Q: What surface does the binder cover on this tetratricopeptide repeat-containing protein from Bacillaceae?

A: A largely helical face toward the target's C-terminus, plus its N-terminal helix. Nothing here is measured: structures and effects on binding all come from computation.

Q: The target's sequence is: MGLMQWLKGGKQEEEKPAYPEINMEKKEQEIKDLRHSLESDTEPDTRVEKLNQLGAVLFQTGKVSEAIEIWEESVGFYEKPGYPHGKLMEAYTKKQTDAWKTGDDEASEYYAAKIDGLMKTNKDSIRYNN

The starting minibinder is: SEDDEDTKQFLINAIFYLASRYLRENGSIEEFDEAMEEYDLLEPVSSIEDLRKLFEYFADLDEDDDRRRRR

Co-folded model of the target and the binder:
């Protein structure tokens, strides 16, 4: 009894929110506002903050593939693991696990490769810098 | 701090993936739990230092599995 039980409990999907219609309308407006703001924001620090926020709202609303695309841009601004790296690991793992459980071997391998690449790039940084 | 929390989250998710991959290929939750007990990381896993040790353990284990991934 230990890490596996903790990992299974910590990686289980949370129950669905109790307030879907109000949250969704507000979330959809937030997505539109963030996407619009990003059209003109070229400052790296503020752009990264908006990308991270946008990815979070996309993920919260179930748009996991869109969140992945957004966070993949965000990690390009980082020299070492930060917020979007952990979120990408979470999102890729969710996609990979769902694909594996449903027998979608092509998608399972695709997301496993994304995870492996992310870990390889950041494993050297983790071992040397942190 | 935000850097600490971000690093912890990345390590936790990476450890989880490596453990899941090990279970898929080897089919033994009991073997996984036994390996983890050797490092005494299971109940108090909250420090970056402990998470780094756990990640490095699984990263080394994953390299061994890559050598054996011929099937």

Each variant is compared with the incumbent, the best design so far. What does Asp6→Tyr do in the binder's first helix?

A: Asp6 rests against target Gly82 and Tyr83. The predicted effect is neutral, so the incumbent stays. The ring meets the same neighbours and apparently adds little.

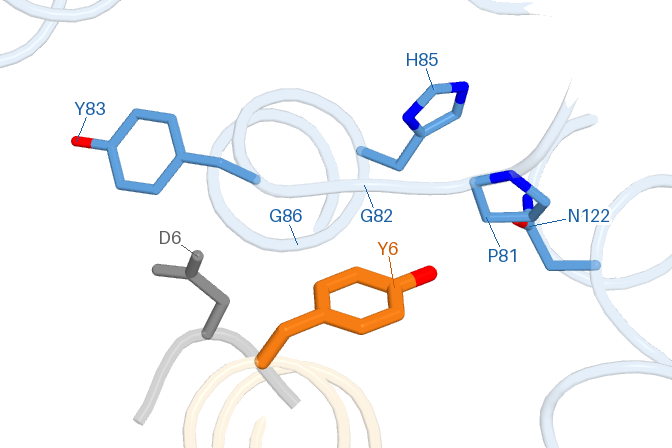
Asp6→Tyr near target Gly82 and Tyr83, with the old side chain gray, the new one orange and target residues blue. These views use one predicted model apiece and draw its polar contacts as dashes; some don't hold up in repeat predictions, and the text doesn't count them.

Q: And Tyr17→Arg, further along that helix?

A: Tyr17 lies against target Ile115 and Met119. The variant is predicted to bind worse and is dropped. It has no reliable placement, but a charge plausibly suits that hydrophobic patch poorly.

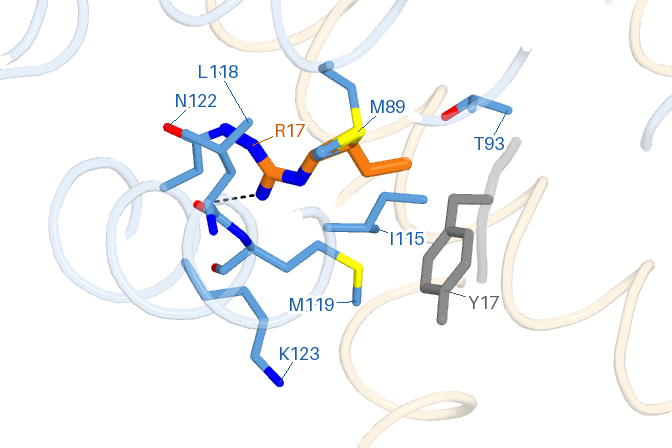
Tyr17→Arg near target Ile115 and Met119.

Q: What about Arg24→Ala?

A: Arg24, also in the first helix, hydrogen-bonds to target Gln96 and leans on Trp100. The modelled interface deteriorates, and Arg24 stays. The resulting pose is uncertain, though alanine presumably lacks the reach and polar tip for those interactions.

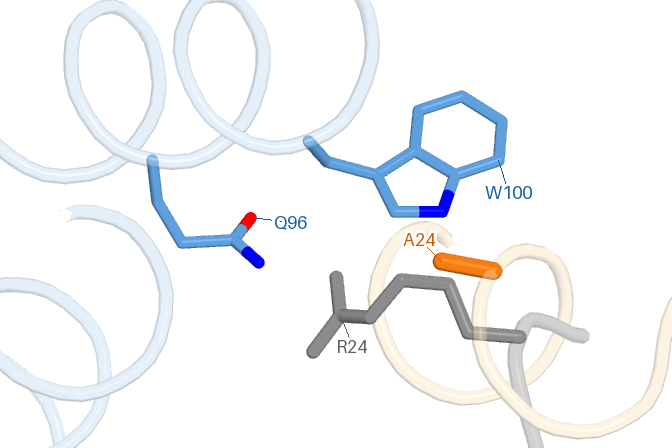
Arg24→Ala beside target Gln96 and Trp100.

Q: How does Glu34→Arg fare in the second helix?

A: Glu34 makes no lasting contact with the target. The predicted effect is positive, making this the incumbent. Arg34 finds no steady partner either, so contacts don't explain the gain.

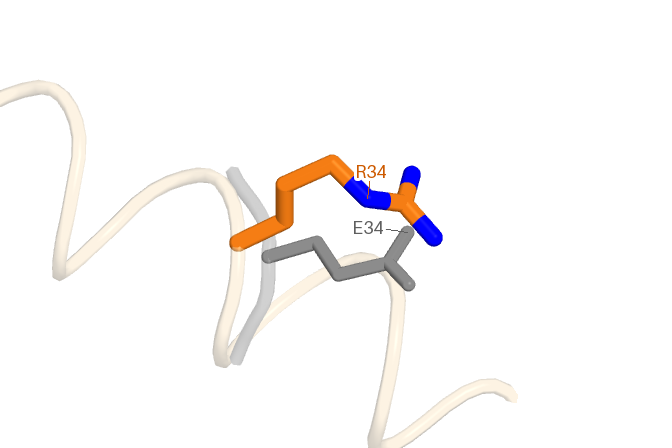
Glu34→Arg, with no target residue close enough to draw.

Q: What happens with Gln9→Asp and Tyr39→Lys?

A: Neither old residue, in the first and second helices respectively, consistently touches the target. The modelled interface improves, and both mutations carry forward. Asp9 forms a salt bridge with target Lys87, while Lys39 has no steady partner. The binder shifts, its Leu54 reaching target Trp6 and its Met36 leaving Leu3. The charge pair may help, but neither mutation is isolated.

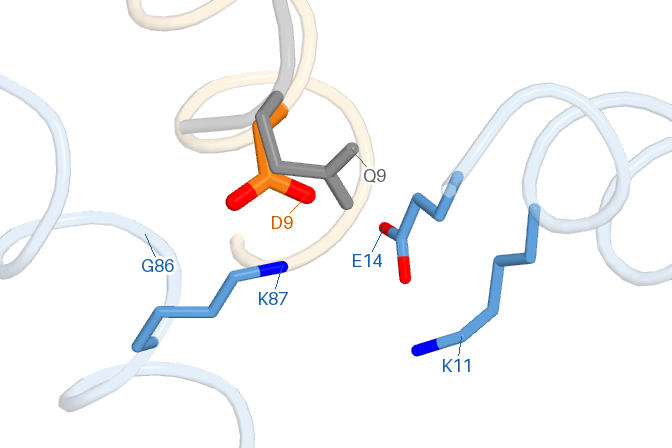
Gln9→Asp near target Gly86 and Lys87.

Q: And Leu23→Lys?

A: Leu23, in the first helix, grazes target Met4. Predicted binding is about the same, and the incumbent stands. Lysine makes no stable contact, though binder Ile12 gains target Lys11 and binder Ile29 gains Leu3 and Met4. The leucine's contact seems dispensable.

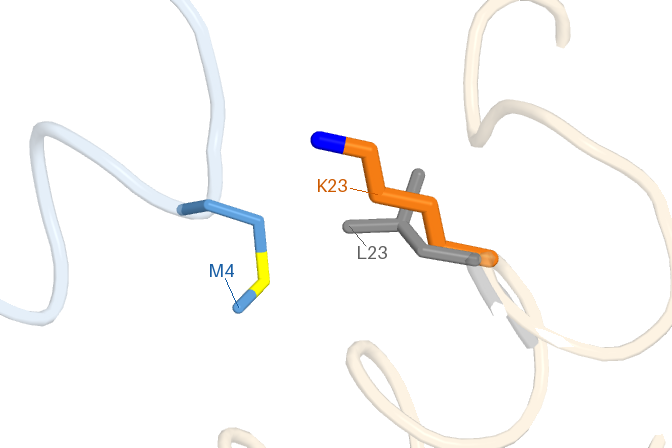
Leu23→Lys near target Met4.

Q: What of Tyr17→Asn with Phe58→Tyr?

A: Tyr17 now touches target Thr93, Ile115 and Met119; Phe58, in the third helix, touches Leu3. This variant is predicted to bind worse and is discarded. In a shifted pose, Asn17 hydrogen-bonds to target Thr93 and Gln96 and keeps Ile115 but loses Met119. Tyr58 adds a hydrogen bond to target Leu3's backbone. The new bonds may not repay the lost packing, though either mutation could be responsible.

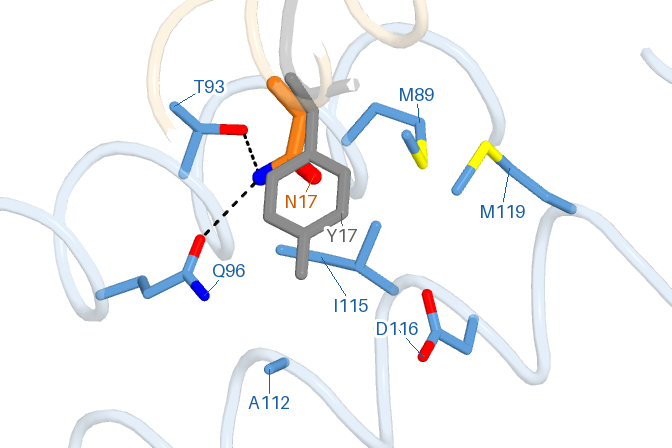
Tyr17→Asn among target Thr93, Gln96, Ile115 and Met119.

Q: How about Asn13→Trp, Ala14→Tyr, Glu43→Phe and Val45→Met?

A: In the first helix, Asn13 meets target Met89 and Glu90, and Ala14 meets Met119. In a loop, Val45 contacts target Trp6 and Glu43 brushes it. The predicted effect is strongly negative, and none is kept. The binder cannot be placed with confidence; crowding by larger side chains is one possible cause.

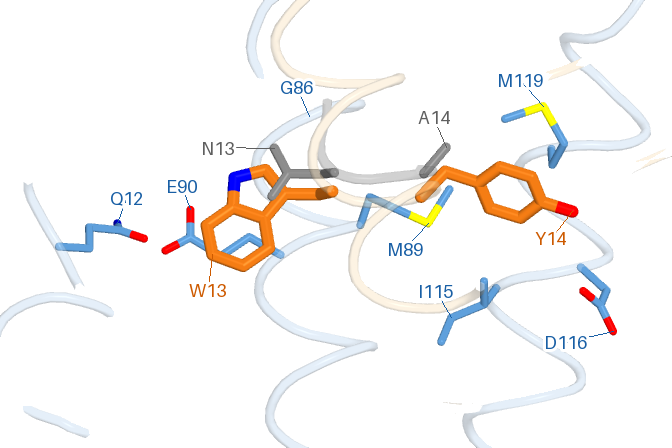
Asn13→Trp and Ala14→Tyr near target Met89, Glu90 and Met119.

Q: And Ser20→Leu with Phe32→Tyr?

A: Ser20, in the first helix, has no regular partner; Phe32, in the second, sits against target Leu3. The modelled interface improves, giving a new incumbent. The binder repositions: Tyr32 hydrogen-bonds to target Thr97 and lies against Thr97, Trp100 and Lys101, while Leu20 skims Thr93 and Thr97. Binder Arg52 leaves target Arg127. The ring's new site probably helps, but the mutations' contributions cannot be separated.

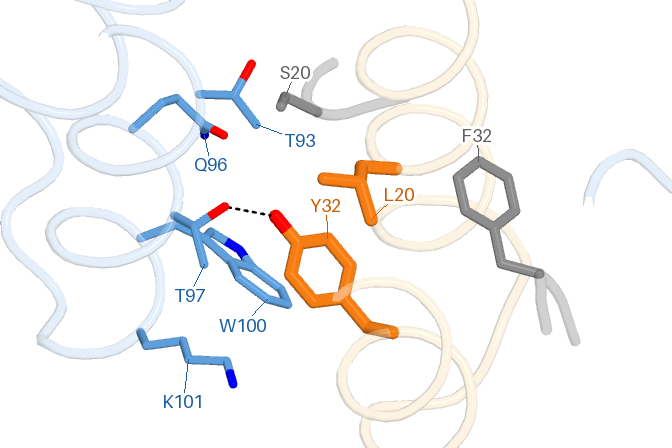
Phe32→Tyr and Ser20→Leu near target Thr93, Thr97, Trp100 and Lys101, with the old binder laid onto the new pose.

Q: What does Tyr17→Asn do alongside Ser28→Leu?

A: Tyr17 covers target Ile115 and Met119, while Ser28, in a loop, has no steady contact. The variant is predicted to bind far worse and is set aside. No dependable pose emerges, so lost ring packing and a disturbed loop both remain possible explanations.

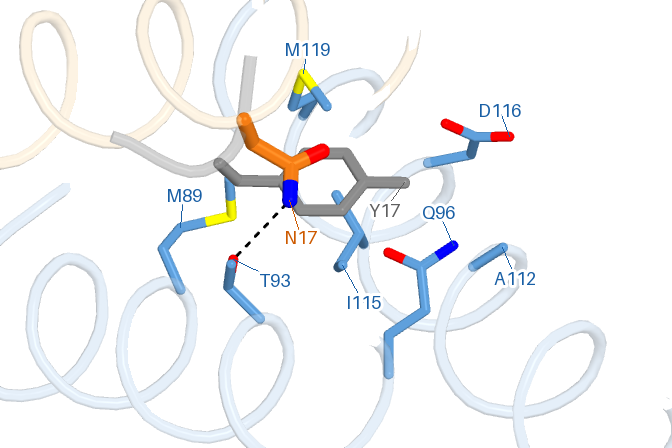
Tyr17→Asn near target Ile115 and Met119.

Q: What comes of Tyr32→Phe, Met36→Tyr, Val45→Gly and Glu56→Ile?

A: Tyr32 has its hydrogen bond and packing around target Thr97, which Met36, in the same helix, also touches. Val45 now lacks a steady partner, and Glu56, in the third helix, forms a salt bridge with target Arg127. The predicted effect is positive, and all four enter the incumbent.

Phe32 keeps the packing, suggesting the hydroxyl is optional. Tyr36 meets target Thr97, Gly45 has no stable contact, and Ile56 lies along target Arg127. Binder Asp60 and Glu63 gain salt bridges to target Arg127 and Lys123 respectively, perhaps compensating for Glu56, and binder Tyr22 replaces Ala19 against target Leu3. No single mutation can be credited.

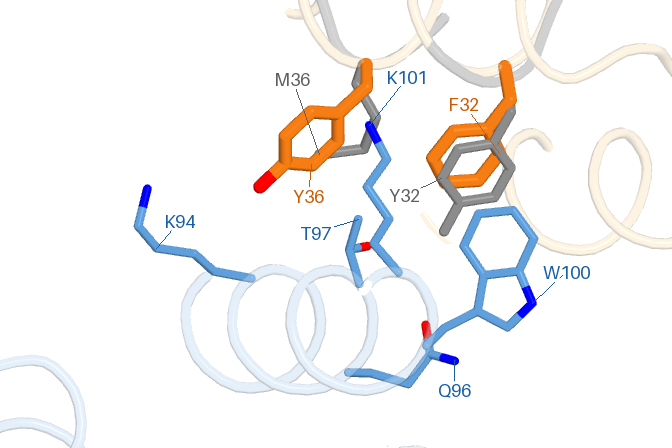
Tyr32→Phe and Met36→Tyr near target Thr97, Trp100 and Lys101.

Q: And Tyr17→Asn with Leu23→Gln?

A: Tyr17 contacts target Thr93, Ile115 and Met119; Leu23 just reaches Leu7. The modelled interface deteriorates sharply, so the incumbent remains. Asn17 hydrogen-bonds to target Thr93 and retains the other two, while Gln23 grazes Met4. The binder shifts, gaining contacts at target Leu7 and Lys11, but its Tyr22, Ile29 and Phe32 lose Leu3, Trp100 and Thr97 respectively. That rearrangement may be the cost.

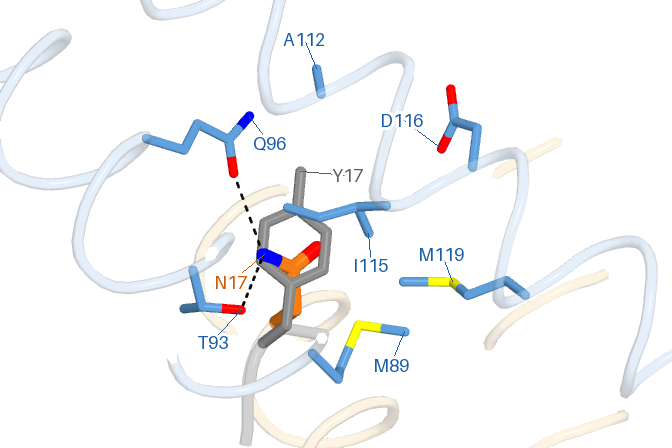
Tyr17→Asn beside target Thr93, Ile115 and Met119.

Q: What about Ala14→Glu, Ile29→Ala, Asp33→Glu and Glu63→Ser?

A: Ala14 touches target Met119. In the second helix, Ile29 meets target Trp100 and Asp33 pairs with Lys101; in the third, Glu63 bridges target Lys123 and Arg127. The variant is predicted to bind much worse and is rejected.

Glu14 hydrogen-bonds to target Asn122 and touches Ile126, Ala29 scarcely reaches Trp100, Glu33 keeps its salt bridge, and Ser63 only hydrogen-bonds to Lys123. The shifted binder gains target Pro81, Leu7 and Met89 contacts, but its Asp6 leaves Gly82 and Tyr83. Lost packing and charge pairs probably both contribute.

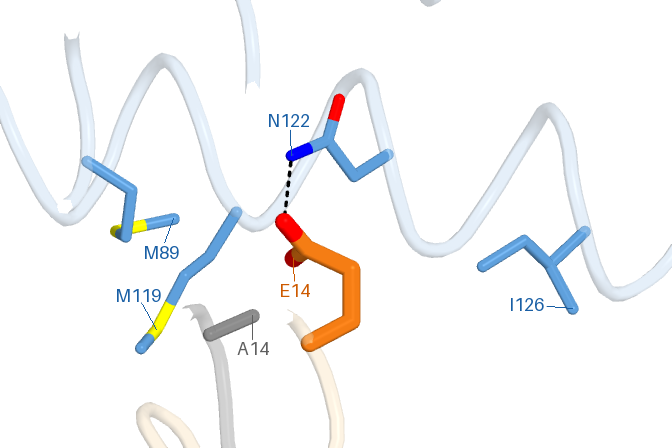
Ala14→Glu near target Met119, Asn122 and Ile126.

Q: How do Phe16→His and Tyr17→Asn fare?

A: Both rings touch target Thr93, and Tyr17 also meets Ile115 and Met119. The modelled interface is essentially unchanged, and the incumbent holds. His16 has no steady contact, and binder Ala14 loses target Met119. Asn17 hydrogen-bonds to target Thr93 and Gln96 while keeping both hydrophobic neighbours, which may explain why it is tolerated here.

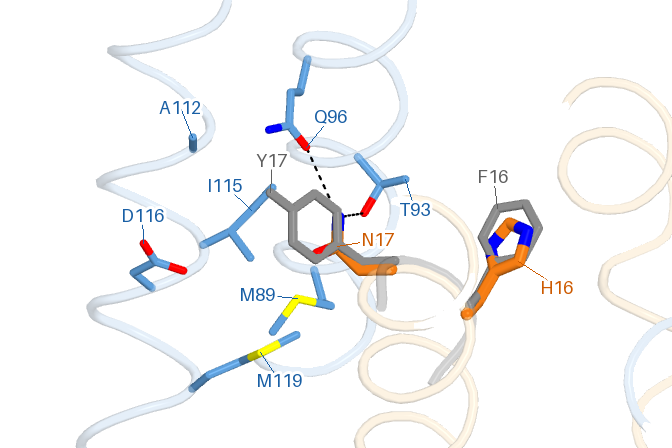
Tyr17→Asn and Phe16→His near target Thr93, Gln96, Ile115 and Met119.

Q: And Ala35→Val?

A: Ala35, in the second helix, brushes target Leu7. The predicted effect is negligible, so alanine stays. Valine reaches target Met4 while binder Tyr22 loses Leu3, possibly an even trade.

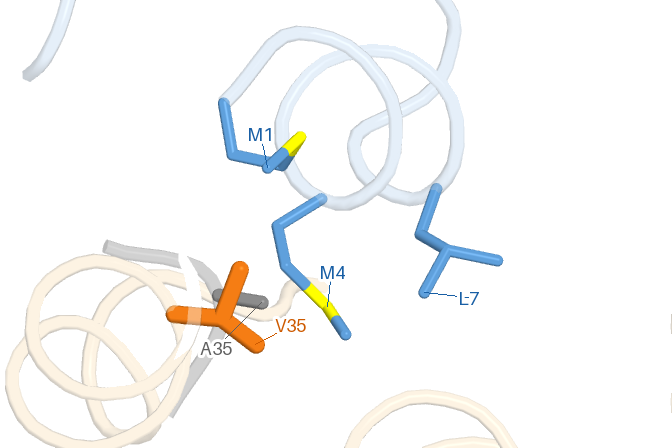
Ala35→Val near target Met4 and Leu7.

Q: What about Ala19→Tyr with Ala59→Asp?

A: Ala19, in the first helix, lightly touches target Leu3 and Leu7; Ala59, in the third, grazes Lys123 and Arg127. Predicted binding hardly changes, and neither is adopted. Tyr19 meets target Met4, and Asp59 forms salt bridges with Lys123 and Arg127. Binder Phe10 gains target Pro81, while binder Tyr22 loses Leu3. With acids already serving those basic residues, another may add little.

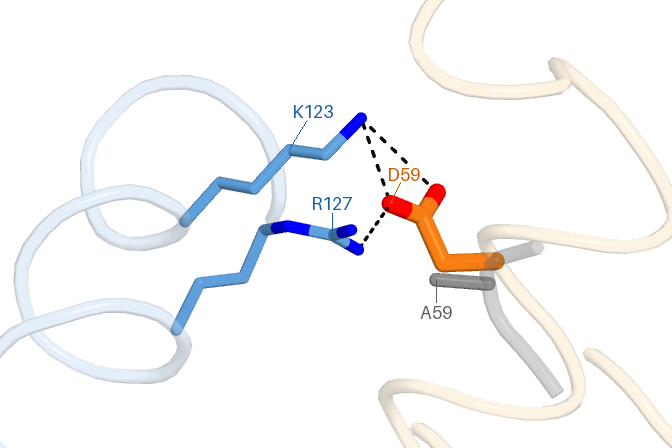
Ala59→Asp beside target Lys123 and Arg127.

Q: Which design is best overall?

A: The incumbent carrying Gln9→Asp, Ser20→Leu, Glu34→Arg, Met36→Tyr, Tyr39→Lys, Val45→Gly and Glu56→Ile, with Phe32 restored. It is predicted to bind far better than the start, with a confidently modelled interface. Its sequence is: SEDDEDTKDFLINAIFYLALRYLRENGSIEEFDRAYEEKDLLEPGSSIEDLRKLFIYFADLDEDDDRRRRR

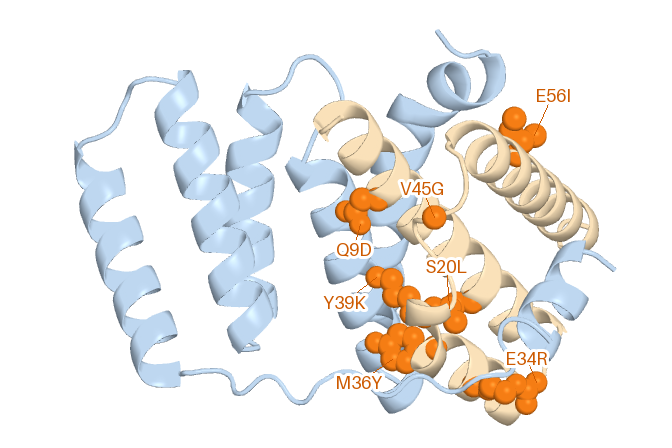
The final complex, target pale blue and binder pale orange, with side chains that differ from the start as orange spheres.

Q: What does this target want from a binder?

A: The predictions favor hydrophobic side chains at binder Phe10, Leu11, Ala14, Tyr17, Leu18 and Phe55, covering the target patch of Met89, Ile115, Leu118, Met119 and Ile126. Binder Ile29, Phe32 and Tyr36 cover target Thr97 and Trp100, with long, polar Arg24 reaching Gln96 and Trp100. Binder Tyr22, Leu42, Leu54 and Phe58 hold target Leu3 and Trp6.

Around these, the modelled interface matches charges: binder Asp9 with target Lys87, Arg21 with Asp116, Asp33 with Lys101, Lys39 with Glu90, and Asp60 and Glu63 with the Lys123 and Arg127 pair. Most of these contacts are never tested alone.

The predictions argue against arginine at binder position 17 and alanine at 24. Asparagine at 17 is at best neutral, and bulk at 13 and 14 or charge at 14 is suspect, though seen only in combinations. They favor keeping the existing packing over trading it for extra hydrogen bonds.